Interviewer: The target is the bacterial addiction module toxin RelE: MKLNEPRQVIPTTPYKKDLKSIKKQKKDLELLKEILNKLRVDEPLPQNNLDHNLKGSYHTCRECHITPDWLLIYEKIPGKLVLHRTGSHAKLFEKNRK

The starting design is a 74-residue minibinder: MKYKGMTEEELLEALRLFLKEMDTDNEEAEKGGEIVEEVIEKAGFDLFEVLMDLVKASDEEAEKIFLEVVKDYQ

In silico complex, binder last:
């Protein structure tokens, strides 16, 4: 069910760093924008975006696939859409690097 | 976050540093990003849409987009 008012999008510092890396890889940022526009209004994502809840330290978050090797980790809170990370699975789940 | 009291050139420098260094741990770039985001919001634009446009654009195009935001604010 879609919302009448889009959620306020809150990009985190890690997400913005990831976004720059995605641009440097020359990935199509329009694909990410399309998914985010659906998430902003609570439009269900197509099944092939594999949207699902995460566990562990990300248990308040969801993950979806922009493309098969391009993930978005996000969190919905009242009125807001928090963007945590975006990129490959390997990159996003290398917790012990920093 | 202060916007007033900054010249147009100072605002462009904040944008340049933010876009150039947004994938680093540069504190001045992070502050530049906060300035850019505040200007977009206070001008009444959708932060998500404008930020995506700035990141997608070439550096020259990003500056043109941001200058239009700055002019529409005041």
């Amino acid at each position: 069910m879609k919302l009448n008012e889009p959620r306020q999008v809150i990009p985190t510092t890690p997400y913005k760093k990831d976004l720059k890396s995605i641009k440097k890889q020359k990935k199509d940022l329009e694909l990410l924008k399309e998914i985010l526009n659906k998430l902003r209004v609570d439009e269900p994502l197509p099944q092939n975006n594999l949207d699902h809840n995460l566990k562990g330290s990300y248990h308040t978050c969801r993950e979806c696939h922009i493309t098969p090797d391009w993930l978005l980790i996000y969190e919905k809170i009242p009125g807001k859409l928090v963007l945590h990370r975006t990129g490959s699975h390997a990159k996003l789940f290398e917790k012990n690097r920093k | 976050m202060k916007y007033k009291g900054m010249t147009e050139e100072e605002l462009l420098e904040a944008l340049r540093l933010f876009l150039k260094e947004m994938d680093t741990d540069n504190e001045e770039a992070e502050k530049g990003g906060e300035i850019v985001e505040e200007v977009i919001e206070k001008a009444g634009f959708d932060l998500f849409e404008v930020l995506m446009d700035l990141v997608k654009a070439s550096d020259e195009e990003a500056e043109k987009i941001f200058l239009e935001v700055v002019k529409d604010y005041q």

Where do they meet?

Designer: Mostly along a lysine-rich helical face of the target. The binder's helix 3 lies against target V9, L19, L29 and L36, while acidic binder residues pair with target K16, K17, K24, E30's neighbour K33, and R40. Every structure and binding effect here is computed, not measured. Each mutant is compared with the baseline, the best design so far.

Interviewer: Binder M22 sits in a loop, against target K16 and K20. What does M22R do?

Designer: It is predicted to destabilize the complex severely, and no reliable pose emerges. Placing a positive charge beside these lysines probably causes repulsion.

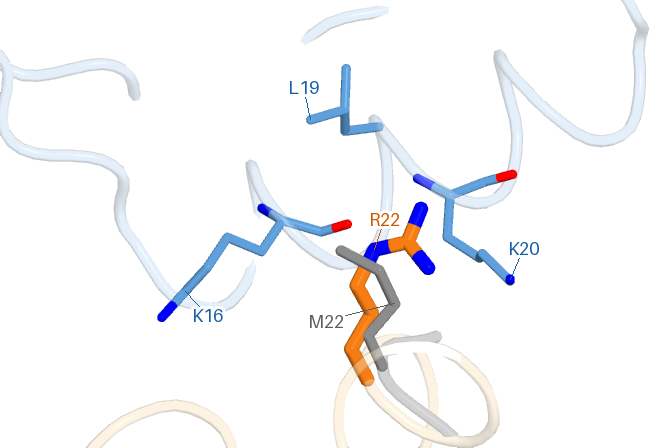
M22R overlaid on the baseline pose near target K16, L19 and K20, with the old side chain gray, the new one orange and target residues blue. The close-ups each come from a single predicted structure, whose polar contacts are dashed; the text counts only contacts that most of the models share.

Interviewer: On helix 2, E37 forms a salt bridge with target K16. On helix 3, F48 contacts target V9, L36 and R40. What about E37Y with F48Q?

Designer: Predicted affinity decreases sharply, and the binder's placement becomes uncertain. The mutant gives up a charge pair and puts a polar amide on a hydrophobic patch. Either could be responsible.

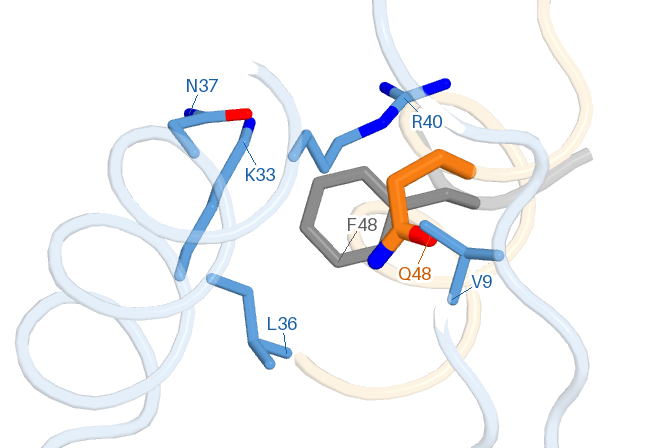
F48Q overlaid on the baseline pose near target V9, L36 and R40.

Interviewer: M52, on helix 3, rests against target L19, L29 and K33. How does M52I fare?

Designer: It outperforms in silico and becomes the baseline. Isoleucine keeps those contacts and adds target L32, so its branched, less flexible side chain may fit this hydrophobic hollow better. Nearby, binder E49 trades its salt bridge to target K33 for packing, and gains a hydrogen bond to target N37.

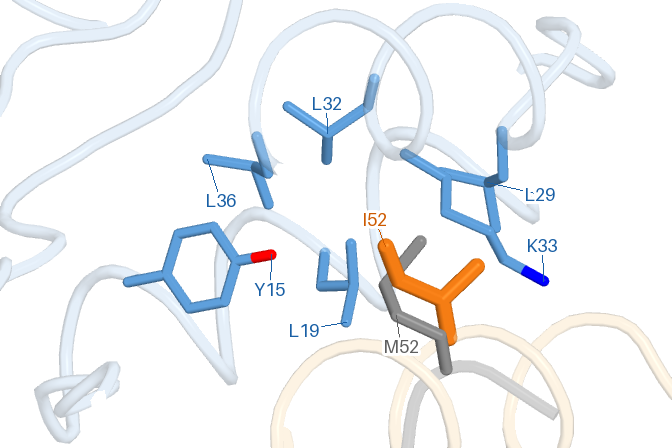
M52I among target L19, L29, L32 and K33.

Interviewer: Take F48L with K56D, both on helix 3. F48 now touches target V9, L36, N37 and R40, while K56 touches target L29 and pairs with target E30.

Designer: Together they are expected to enhance affinity, and both are carried forward. L48 keeps all but the N37 contact. D56 still touches L29 and makes a backbone hydrogen bond to target K23, though it sits near E30's like charge. Binder M22 also loses its contacts. An acid may suit this positive face overall, but neither substitution can be credited alone.

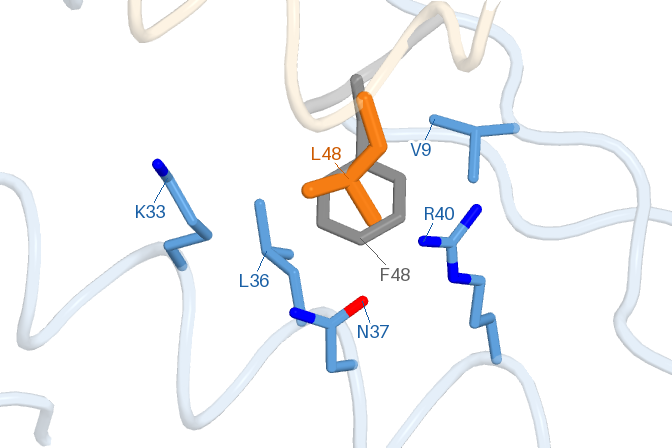
F48L beside target V9, L36, N37 and R40.

Interviewer: The binder's loop residue E21 leans on target K24. What happens with E21L?

Designer: That mutant is less likely to bind, by the model. Leucine only grazes target K17, and binder F18 loses its backbone hydrogen bond to target K20. Removing an acid from among lysines plausibly costs some attraction.

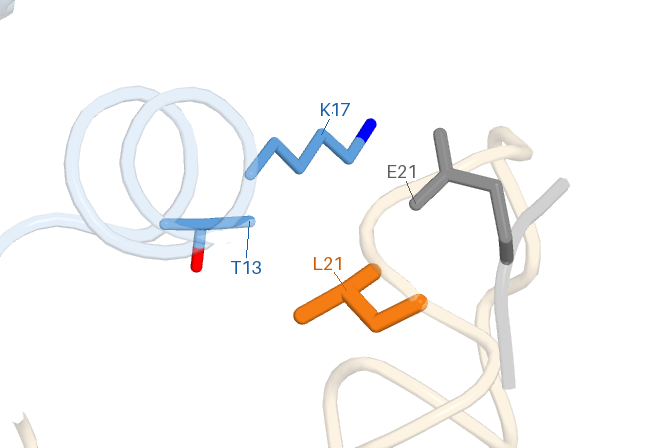
E21L near target T13 and K17, with the old binder overlaid on the new pose.

Interviewer: D25, in the loop, pairs with target K17. E49, on helix 3, again has its salt bridge to target K33, plus packing there and the hydrogen bond to target N37. What of D25E with E49D?

Designer: Predicted affinity decreases. Both salt bridges survive, but D49 loses the packing and hydrogen bond, the pose shifts, and binder I52 leaves target L32. Side-chain length seems to matter at one or both positions, even with charge preserved.

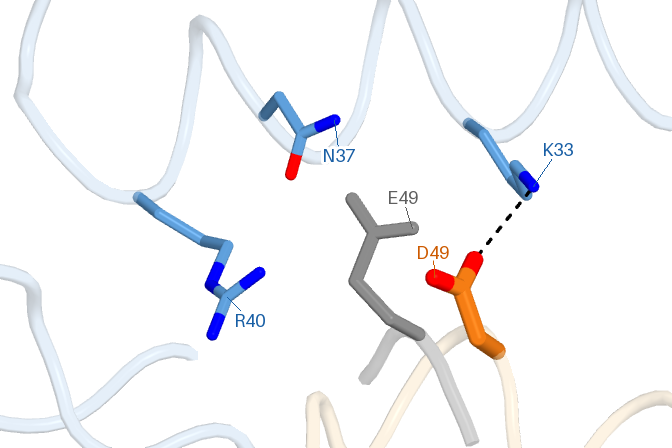
E49D near target K33, N37 and R40.

Interviewer: Consider L19S with E37F. The binder's L19, on helix 1, just brushes target K20, while E37 touches target P11 and pairs with target K16.

Designer: The pair is expected to reduce affinity greatly. The binder shifts, with F37 against target Q8 and V9 and S19 scarcely reaching K16. Both the E37 salt bridge and that between binder D25 and target K17 disappear. The new packing apparently cannot compensate, and serine might also loosen the binder's own fold.

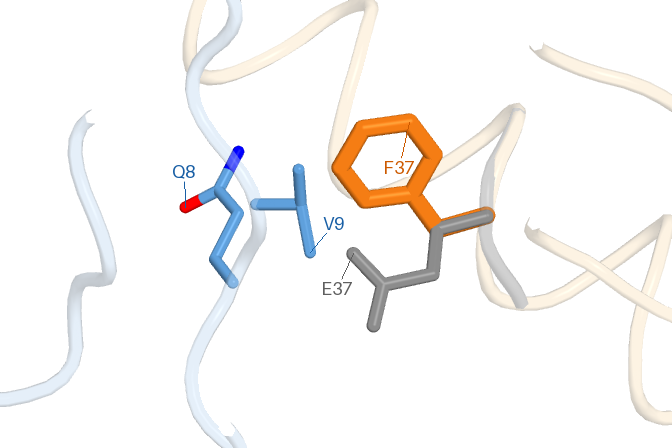
E37F beside target Q8 and V9, with the old binder overlaid on the new pose.

Interviewer: E34, on helix 2, makes only glancing contact with target K16. And E34Q?

Designer: It underperforms in silico. Glutamine touches K16 just as lightly, while binder I52 loses contact with target L19. The two side chains are similar in size, so the negative charge probably helps even without a salt bridge.

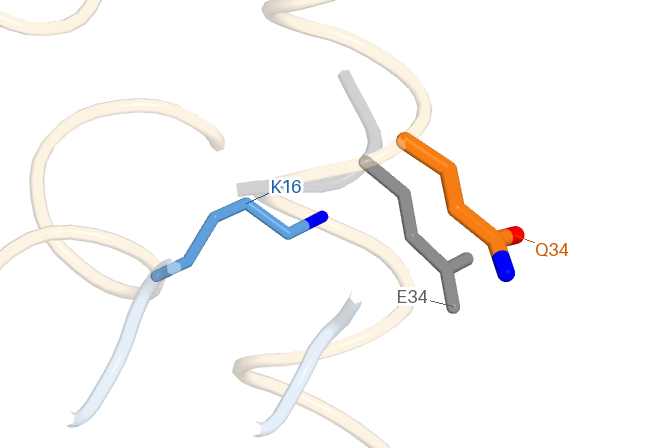
E34Q near target K16.

Interviewer: How about D25G with D56N? D25 pairs with target K17. D56 has its backbone hydrogen bond to target K23 and lies by target L29 and E30.

Designer: The model makes this mutant far less likely to bind. G25 has no lasting contact, and N56 rests on target L19 and K23 without the hydrogen bond. Losing acids against a positive surface is a likely cause, and glycine may also slacken the loop.

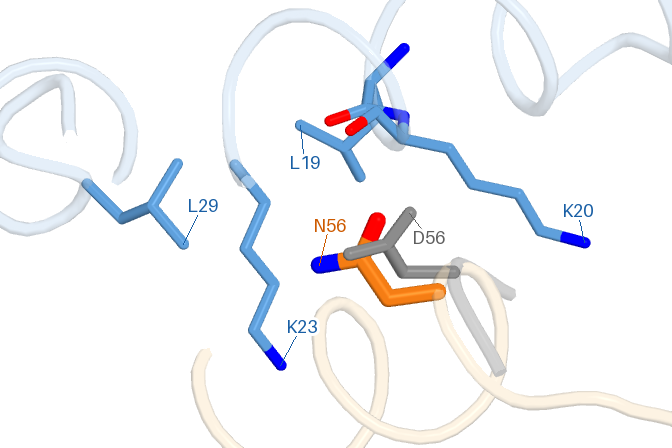
D56N near target L19, K20, K23 and L29, with the old binder overlaid on the new pose.

Interviewer: D46, in the loop before helix 3, forms a salt bridge with target R40. Suppose D46K is combined with D56S, at that same spot by target K23 and L29.

Designer: A large destabilization of the complex is predicted, with no dependable binding mode. Lysine would face R40 with a like charge. That makes it a plausible culprit, although this mutant cannot separate the substitutions.

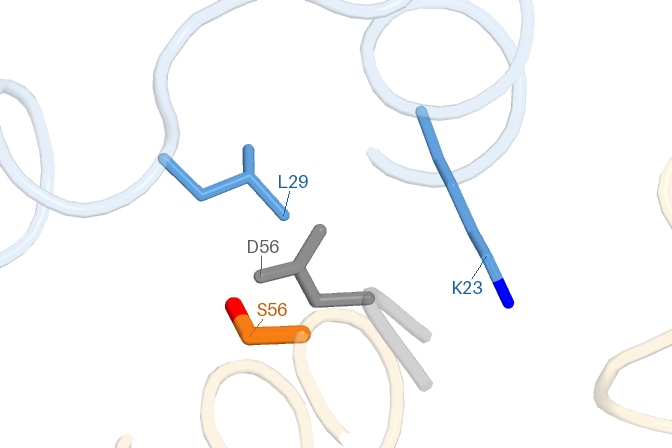
D56S near target K23 and L29.

Interviewer: The binder's loop residue T24 has no consistent target contact, while L48 sits on target V9, L36 and R40. What do T24H and L48H give?

Designer: Predicted affinity falls steeply. H24 still makes no lasting contact. H48 keeps V9 and L36, leaves R40, reaches target L83 and hydrogen-bonds to target Y15. Meanwhile, binder E49 loses its salt bridge and hydrogen bond. A polar ring may suit this patch poorly despite its new contacts.

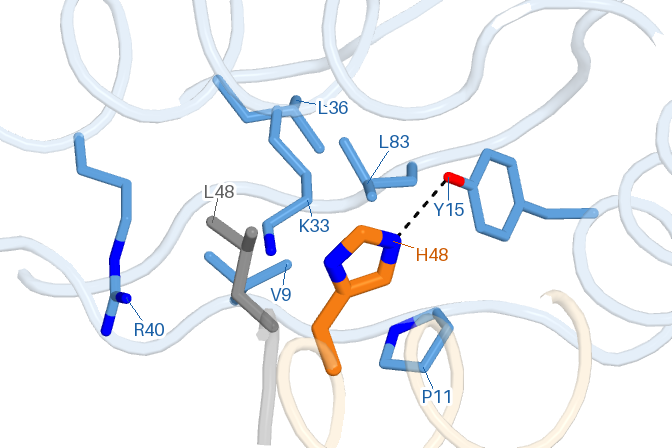
L48H among target V9, Y15, L36, R40 and L83.

Interviewer: What if D56S accompanies E21D? In the baseline, D56 lies by target K23, L29 and E30, and E21 rests on target K24.

Designer: Predicted affinity is essentially unchanged, so the baseline stays. D21 adds a salt bridge to K24. S56 keeps the backbone hydrogen bond to K23 but loses both the L29 contact and the like-charge pairing with E30. Gains and losses may cancel. Serine's acceptability here points toward D46K as the earlier problem.

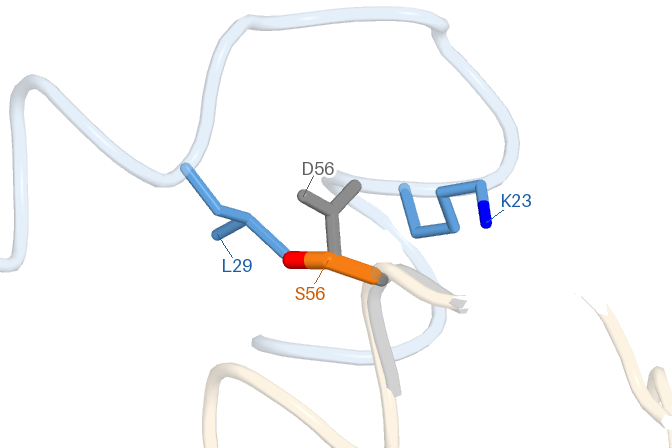
D56S beside target K23 and L29.

Interviewer: Now D46R with V55Y. D46 pairs with target R40, and V55, on helix 3, nestles against target L19, K20 and K23.

Designer: This mutant underperforms badly in silico, and the model cannot settle on a pose. Arginine would repel R40 much as lysine would, and tyrosine may be too large for valine's space.

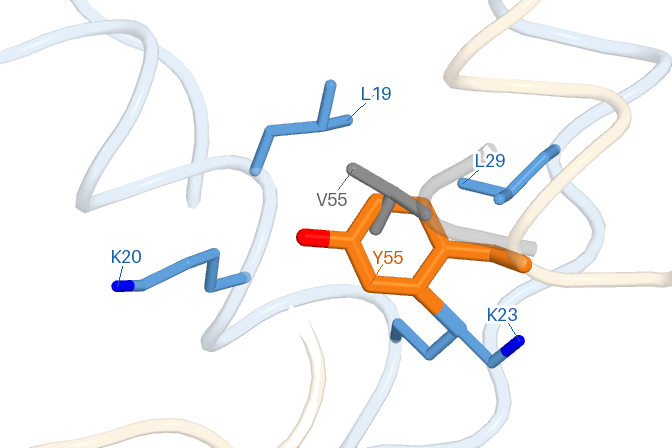
V55Y near target L19, K20, K23 and L29.

Interviewer: And V55Y, at that same site, with E21Y, which replaces the glutamate resting on target K24?

Designer: Again, affinity is expected to drop greatly, with no trustworthy pose. V55Y is common to both mutants, which is consistent with crowding. But E21Y removes an acid, as E21L does, so tyrosine at 55 is not isolated as the cause.

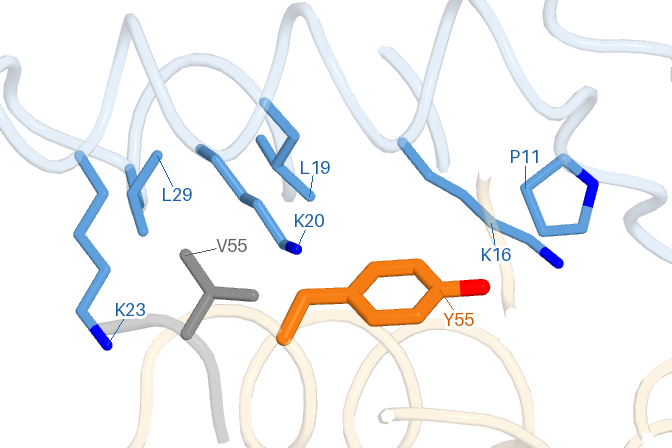
V55Y with target P11, K16, L19, K20 and K23.

Interviewer: F18, on helix 1, lies against target K16 and makes a backbone hydrogen bond to target K20. What comes of F18Q with E49D, at the position contacting target K33 and N37?

Designer: They are predicted to destabilize the complex strongly, leaving its geometry unresolved. Glutamine lacks the ring that can cover a lysine's hydrocarbon stem, and aspartate may be too short for N37. Both could contribute.

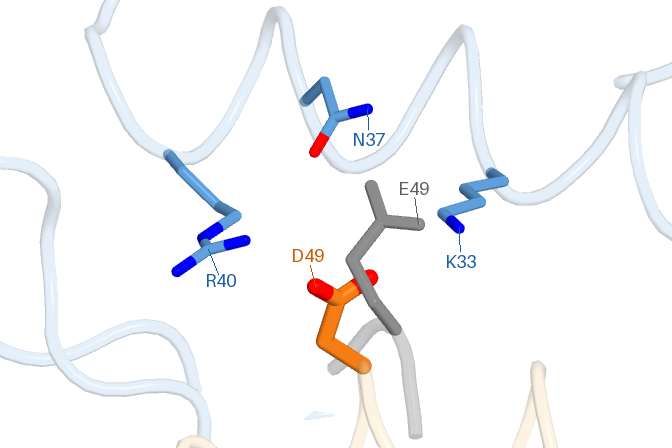
E49D beside target K33, N37 and R40.

Interviewer: In the baseline, loop residue M22 has no regular target contact, and E34 hardly reaches target K16. What about M22E with E34D?

Designer: Predicted affinity increases, and both substitutions enter the baseline. E22 forms a salt bridge with target K20, D34 forms one with K16, and binder L51 gains contact with target L19. Their shares are unknown, but the results for M22R and E34Q also suggest that these positions favor negative charge.

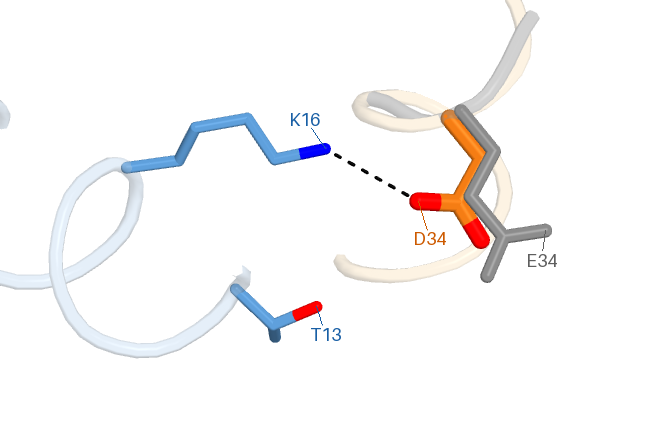
E34D near target T13 and K16.

Interviewer: D25 still pairs with target K17, and E37 contacts target P11 and pairs with target K16. How do D25Q and E37W do?

Designer: Binding becomes much less likely, by the model, and no convincing pose remains. Neither replacement can form a salt bridge, which probably weakens the hold on those lysines. Tryptophan's bulk may add to that.

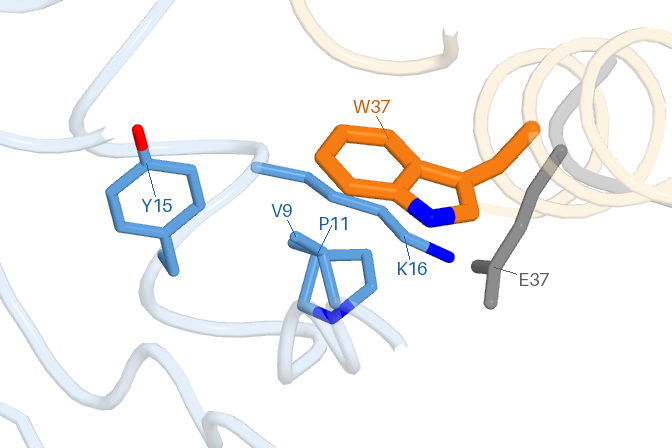
E37W near target V9, P11, Y15 and K16.

Interviewer: Take F18H with E37G. F18 contacts target K16 and K20, and E37 contacts target P11 and K16.

Designer: The combination is expected to reduce affinity substantially. H18 preserves phenylalanine's contacts, but G37 has no stable ones, and binder L51 loses target L19. The missing glutamate looks the likelier cause, and glycine may also weaken helix 2. Every replacement of E37 fares much worse in the predictions, though always alongside another substitution.

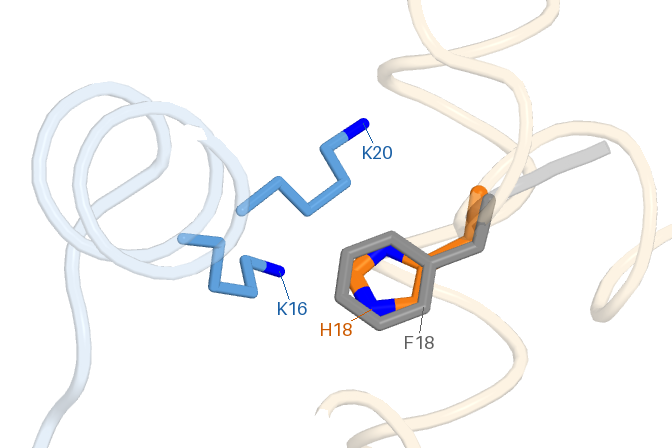
F18H beside target K16 and K20.

Interviewer: Which design comes out best overall?

Designer: The one carrying M22E, E34D, F48L, M52I and K56D. It far outperforms the starting design in silico, with a confidently modelled interface: MKYKGMTEEELLEALRLFLKEEDTDNEEAEKGGDIVEEVIEKAGFDLLEVLIDLVDASDEEAEKIFLEVVKDYQ

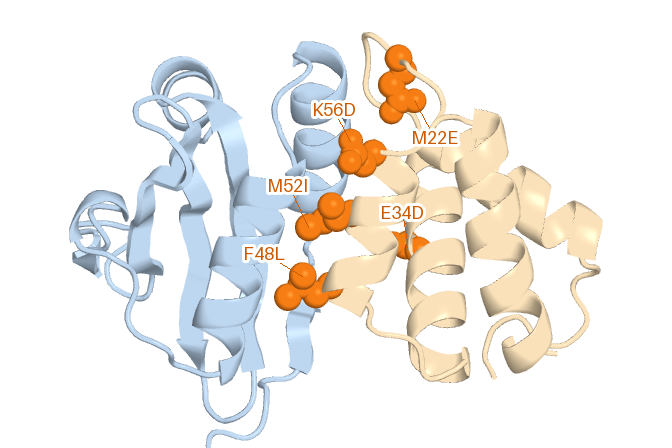
The final complex, with the target pale blue, the binder pale orange and side chains that differ from the start as orange spheres.

Interviewer: So what does this target want from a binder?

Designer: The predictions favor a hydrophobic strip on helix 3, surrounded by acids. In the strip, they favor leucine at 48 against target V9 and L36, isoleucine at 52 against target L19, L29 and L32, and a compact valine at 55. Binder L47 and L51 extend it to target P11, and F18 covers target K16.

Around it, they favor binder E22 for target K20, D25 for target K17, D34 and E37 for target K16, D46 for target R40, and E49 for target K33 and N37. Binder D53 also pairs with K33, and D56 with target K23, though position 56 seems to tolerate serine. Position 21 appears to prefer an acid too.

They argue against positive charge at 22 or 46, polar side chains at 48, a large ring at 55, and removing the acids at 25, 34 or 37. Most of that rests on paired substitutions, so the overall pattern is firmer than the case for any one position.